The target was the purine-binding chemotaxis protein CheW, from a Bacillota bacterium.

Target sequence: MERLTKNRQVVIFKLGEKEYGIPILSVQEIIRPQSPTKLPNSPGFIRGIISLRGKVIPIIDLAQRFGIMASSATYERRYIVIEVRGNTVGIIVDSVSEVLAVVDDNIKPPVENLGFFDTRYISGILTRDEGLVILIDIEKIFLEDELLALQEAGTETQEP

Starting nanobody, numbered sequentially along its chain: QVQLVESGGGVVQPGRSLRLSCAASGSTFNIAIMGWYRQAPGKQRELVASIRIKSGDTNYADSVKGRFTISRDNSKNTMYLQMNSLKPEDTAVYYCYAIQRDYESATPFTLRIYWGQGTQVTVSS

Here is the predicted structure of the unmutated complex.
Amino acid sequence: MERLTKNRQVVIFKLGEKEYGIPILSVQEIIRPQSPTKLPNSPGFIRGIISLRGKVIPIIDLAQRFGIMASSATYERRYIVIEVRGNTVGIIVDSVSEVLAVVDDNIKPPVENLGFFDTRYISGILTRDEGLVILIDIEKIFLEDELLALQEAGTETQEP
Amino acid sequence: QVQLVESGGGVVQPGRSLRLSCAASGSTFNIAIMGWYRQAPGKQRELVASIRIKSGDTNYADSVKGRFTISRDNSKNTMYLQMNSLKPEDTAVYYCYAIQRDYESATPFTLRIYWGQGTQVTVSS
Repeated sequence: MERLTKNRQVVIFKLGEKEYGIPILSVQEIIRPQSPTKLPNSPGFIRGIISLRGKVIPIIDLAQRFGIMASSATYERRYIVIEVRGNTVGIIVDSVSEVLAVVDDNIKPPVENLGFFDTRYISGILTRDEGLVILIDIEKIFLEDELLALQEAGTETQEP
Repeated sequence: QVQLVESGGGVVQPGRSLRLSCAASGSTFNIAIMGWYRQAPGKQRELVASIRIKSGDTNYADSVKGRFTISRDNSKNTMYLQMNSLKPEDTAVYYCYAIQRDYESATPFTLRIYWGQGTQVTVSS
């Protein structure tokens, strides 16, 4: 049975009181926040856009997307720049704690009814000494119309 | 910026060995982790091996344990993957990667992830 650990690496971050994880393969970088430029008529979860080395990147309020009260402390806030179905976006998180190698045996399927949290975004629950980490399937957190909005925000990059 | 250049890929018969190299250049300060992922046709990219630069701790996928060895040469900013006893299922594009922290003493956790262009390894008779 001990097919040894399949090592995958996740970035662990906080939204409010809870820890979440996303695959490192989806992460391009983690940066300090920059003030986003607000876009009129955008969905509320799109906080605005930033310029990162000449690329226009929409910034997503992930806590708002999940209906979670974000931490009021701002010093530890980070943007995690990820790729979702060909779109580069930055997600606002309250802090980033580590890059962790995890084994599939420590990942449990999502339990039903995590309270107010929509389990469709959850790919698994990682159990560790510090508590539970909710593993997020970033491919499922956006609806089709939300992806169109992200694509439109991202198309403001330089064109000849 | 960090540039990663892989080399050492090729076509070999099963049971033979290859040694991949990954040369890092540019602003290479504060690289915390280096390693290798691979992607076979039609499959997702998967971790093969990694090394934490400070501690030297290594990590290997089960499918390569005992056959592959990751190592590095600090004097040349080069990482190696020695691949012994190669099997057809090792056929893939192998990508070097590096995780660099943006080092400022007052700035909490930031990082950037760099990928090489990939080098093809084909194991077939």

Nothing was measured in a lab: every structure was predicted, and every outcome was judged from the computed interface.

## Design 1

We begin with Y97L+I113L, both in the nanobody's CDR3 loop. Y97 had hydrogen-bonded to target Q9, while I113 lay against target I24 and V27 and paired its backbone with Q28.

The modelled interaction was essentially unchanged, and the start remained the parent. L113 kept isoleucine's contacts, whereas L97 only grazed Q9, suggesting that this hydrogen bond was dispensable.

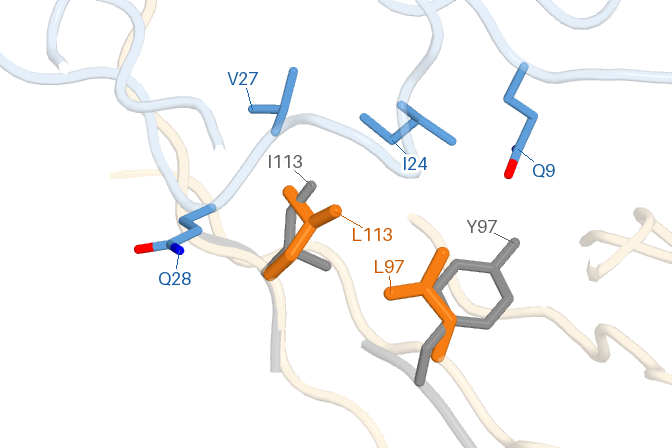
Y97L+I113L near target Q9, I24, V27 and Q28, with old side chains gray, new ones orange and target residues blue. Throughout, dashed lines are the polar contacts of just the one model drawn; some don't hold up in repeat predictions, and the text doesn't count them.

## Design 2

Next came R52N+I113R. R52, in CDR2, had only brushed target V99, and I113 sat on the target's I24 and V27.

This pair came out far behind in the prediction and was dropped. No reliable binding pose emerged. A charge on that hydrophobic patch was a plausible cause, though neither change was tested alone.

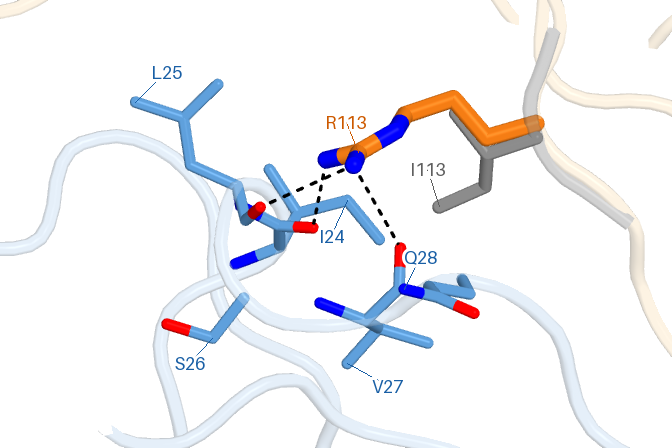
I113R beside target I24, V27 and Q28.

## Design 3

R112S replaced a CDR3 arginine that formed a salt bridge with target E29 but also lay close to the like-charged target R53.

The modelled interface deteriorated, so arginine stayed. Serine hardly reached the target's Q28 and E29. The salt bridge was probably worth more than any repulsion from R53 cost.

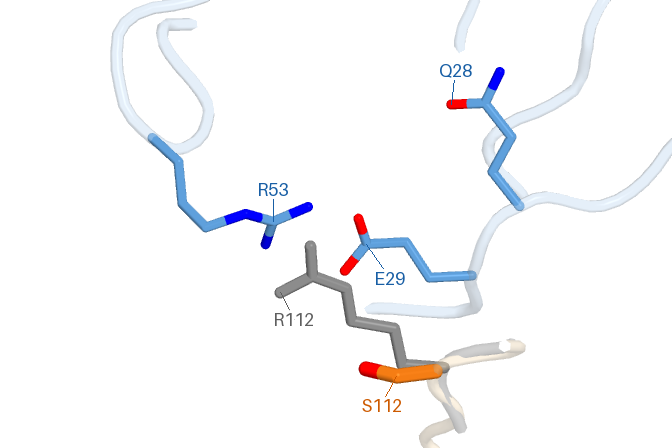
R112S with target Q28, E29 and R53.

## Design 4

Y97R returned to the tyrosine that hydrogen-bonded to target Q9.

The predicted interaction got weaker, and the change was discarded. Arginine still bonded to Q9, so the contacts did not explain the loss.

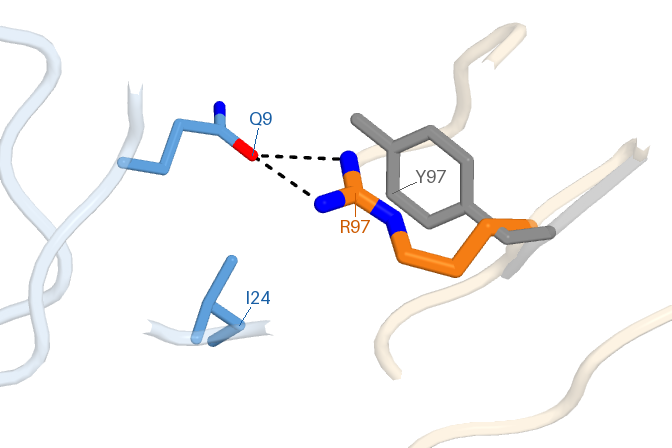
Y97R near target Q9 and I24.

## Design 5

T107Y enlarged a CDR3 residue that had only skimmed target R32, Y75 and R78.

The prediction was about level, and the parent stood. Tyrosine rested against target R32, while nanobody Y60 lost a backbone hydrogen bond to target N7. An extra contact here brought no net benefit.

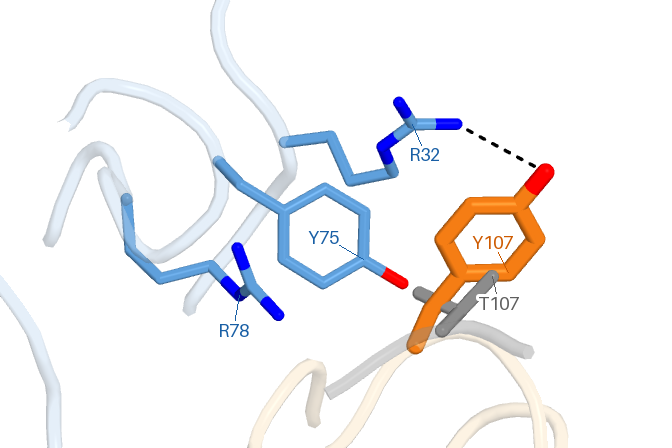
T107Y among target R32, Y75 and R78.

## Design 6

F109H swapped one CDR3 ring for another. The phenylalanine had packed against target V96, with a backbone hydrogen bond to target R78.

Histidine came out behind in the prediction and was not kept. The backbone bond survived, but the V96 contact went, suggesting that a smaller, more polar ring suited this surface less well.

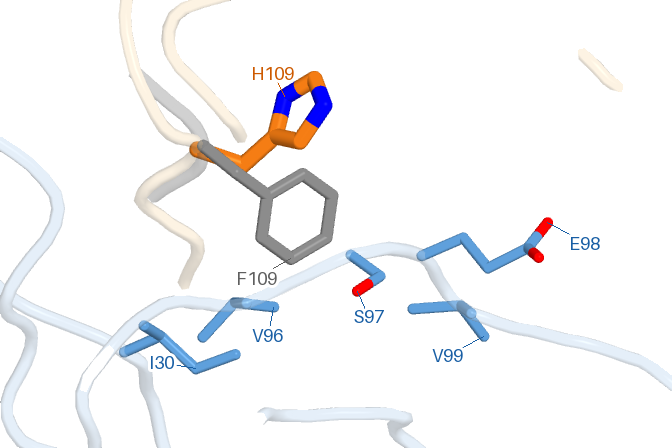
F109H near target I30, V96 and E98.

## Design 7

L111Y changed a CDR3 leucine that touched target E29 and I30 and paired backbone to backbone with I30.

The modelled interface deteriorated sharply, and leucine stayed. No dependable pose was found. Perhaps the broad, rigid ring could not fit while the two backbones remained paired.

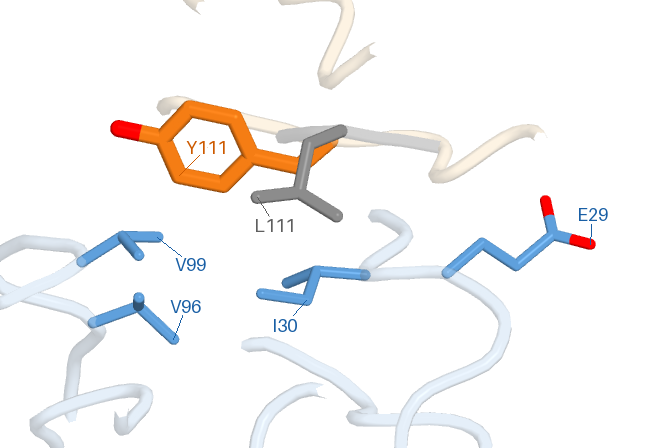
L111Y beside target E29, I30, V96 and V99.

## Design 8

L111M put methionine in place of that same leucine, on target E29 and I30.

The modelled interaction got stronger, and this design became the parent. Methionine preserved the backbone bond and now contacted target I24, I30 and V99. Its long, flexible side chain seemed to reach hydrophobic surface that leucine had missed.

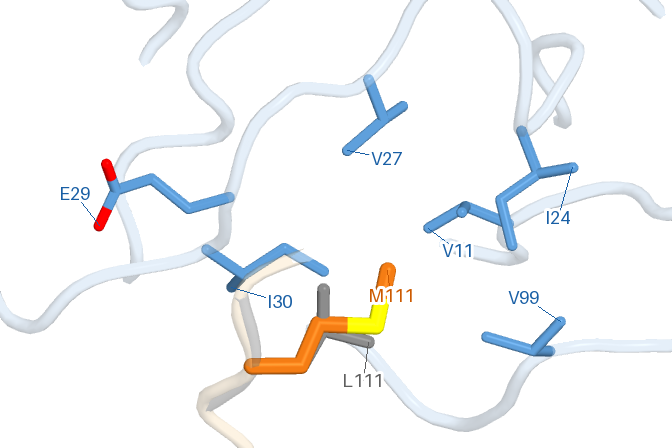
L111M among target I24, I30 and V99.

## Design 9

Y97D+F109N made two aromatic positions small and polar. In the new parent, Y97 bonded to target Q9, and F109 lay against target V96 and E98.

The pair fell behind in the prediction and was set aside. D97 scarcely met Q9, and N109 gave up phenylalanine's packing to bond with target R78. Losing that packing may have mattered, as with histidine, but aspartate could have shared the blame.

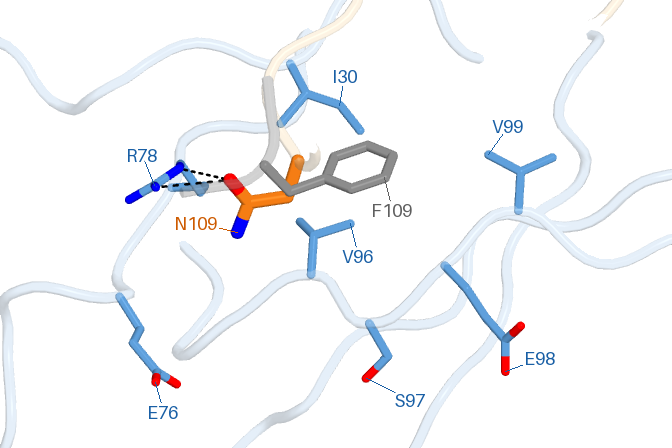
F109N near target R78, V96 and E98.

## Design 10

T107S+T110K changed two CDR3 threonines. T107 had no consistent target contact, while T110 rested on target I31.

Predicted binding weakened, so both threonines stayed. S107 made only glancing contacts. K110 touched target I31 and R32, placing two positive charges close together. Repulsion was a reasonable suspect, although lysine's effect was not isolated.

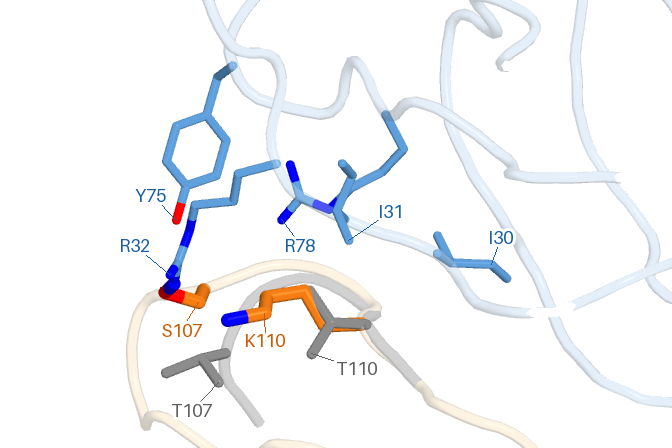
T107S+T110K near target I31, R32 and R78.

## Design 11

P108W+M111V combined a larger CDR3 residue with a smaller one. P108 had just grazed target R78, and M111 spanned target I24, I30 and V99.

The modelled interaction got much weaker, and neither change was retained. W108 gained contacts with target R32 and R78, but V111 held only I30. Shortening residue 111 probably hurt, though replacing the proline might also have disturbed the loop.

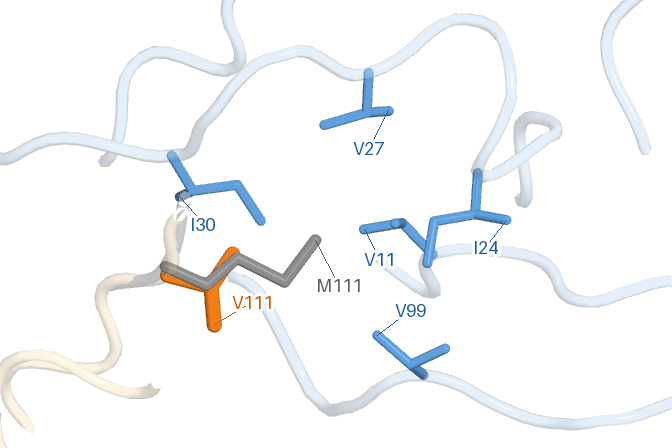
M111V among target I24, I30 and V99.

## Design 12

M111T changed only the methionine bridging target I24, I30 and V99.

It came out far behind in the prediction, leaving the parent in place. The complex had no trustworthy pose. Short and partly polar, threonine presumably could not fill the hydrophobic site.

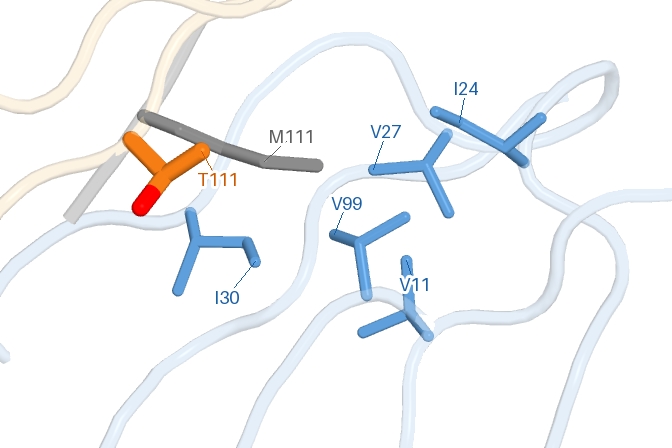
M111T with target I24, I30 and V99.

## Design 13

T110V exchanged a hydroxyl for a methyl group on the residue lying against target I31.

The modelled interface neither improved nor deteriorated appreciably, and threonine stayed. Valine, similar in shape, touched target I31 and R32. The hydroxyl apparently mattered little.

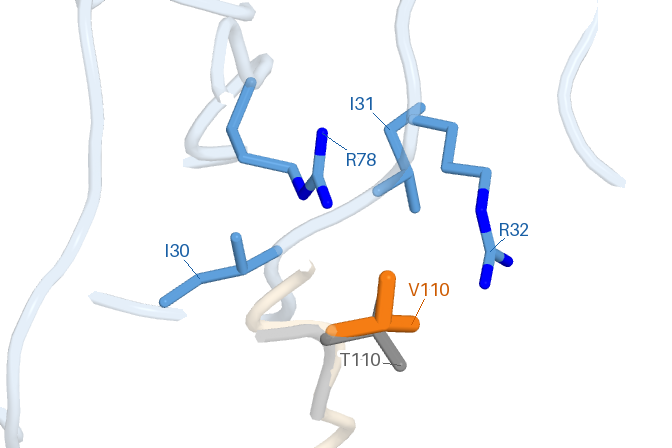
T110V beside target I31 and R32.

## Design 14

Y97E+I99L changed two nearby CDR3 residues. Y97 bonded to target Q9, and I99 made only slight contact with target I24.

The modelled interface improved, and both changes joined M111 in the parent. E97 only brushed Q9 and I24, while L99 settled against the target's I24 and V99. Nanobody R52 and N59 gained hydrogen bonds to the target's V99 backbone and N7, respectively. Better hydrophobic packing could explain the gain, but neither change could be credited alone.

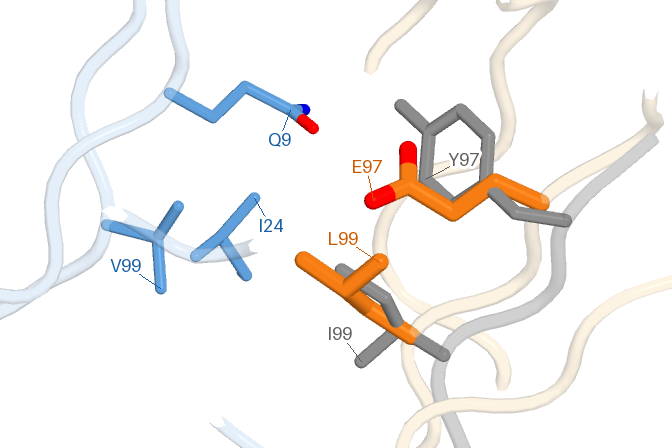
Y97E+I99L near target Q9, I24 and V99.

## Design 15

T110L put leucine in place of the threonine on target I31.

The modelled interaction became far weaker, and the change was abandoned. Leucine touched target I31 and R32, just as valine had, and nanobody N59 lost its bond to target N7. Those contacts hardly accounted for so large a drop. Possibly the position needed a compact side chain branched at the beta carbon, as threonine and valine are.

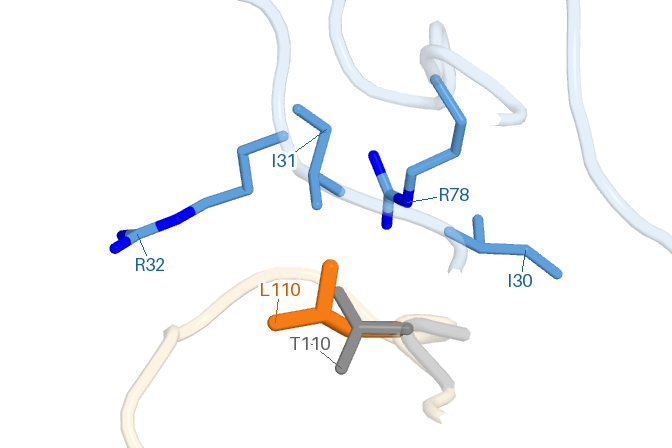
T110L beside target I31 and R32.

## Design 16

N59V+I113V introduced two valines. N59, in CDR2, bonded to target N7 and touched A101. I113 lay against target I24, V27 and Q28, pairing its backbone with Q28.

This design came out ahead in the prediction and became the parent. V113 kept isoleucine's contacts, while V59 traded the N7 bond for packing across target A101 and V103. Nanobody Y60 also lost its bond to N7, but E46 gained one, and Y37 and E97 formed new bonds to target Q9. The hydrophobic match at 59 may have helped, though the two valines were never separated.

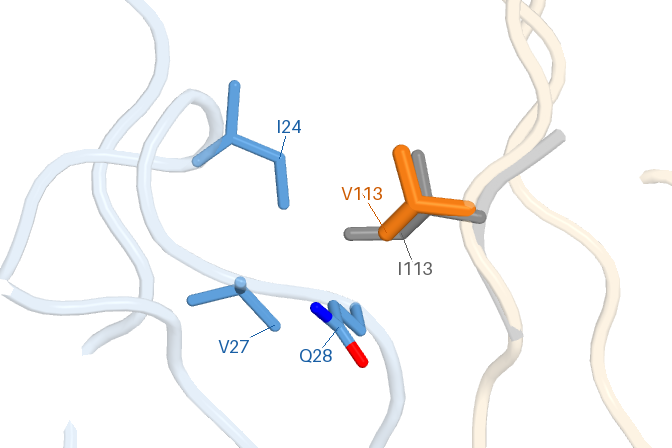
I113V against target I24, V27 and Q28.

## The overall best

Design 16, carrying N59V+Y97E+I99L+L111M+I113V, was the best. It finished far ahead of the start in the prediction, with a confidently modelled interface.

Final sequence: QVQLVESGGGVVQPGRSLRLSCAASGSTFNIAIMGWYRQAPGKQRELVASIRIKSGDTVYADSVKGRFTISRDNSKNTMYLQMNSLKPEDTAVYYCEALQRDYESATPFTMRVYWGQGTQVTVSS

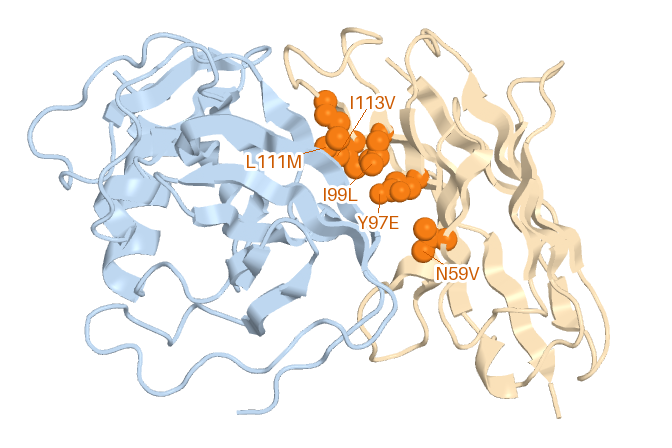
The final complex, with the target pale blue, the nanobody pale orange and the changed side chains as orange spheres.

So what did this target want? The predictions favored a CDR3 whose backbone paired with target I30 and Q28 through residues 111 and 113, with aliphatic side chains covering target I24, V27, I30 and V99. Methionine did best at 111, valine, isoleucine and leucine all served at 113, and leucine at 99 accompanied a gain.

Around that core, they favored phenylalanine at 109 against target V96, compact threonine or valine at 110 on I31, and arginine at 112 for the salt bridge to E29. In the best model, nanobody V59 covered target A101 and V103, and framework residues Y37, R45 and W115 gathered around target L25. Nanobody E97 bonded to target Q9, though such a bond alone did not predict success.

The predictions argued against tyrosine or short side chains at 111, polar replacements at 109, leucine at 110, serine at 112 and arginine at 97. Positive charge at 110 or 113 also looked unfavorable, but that evidence came only from paired changes.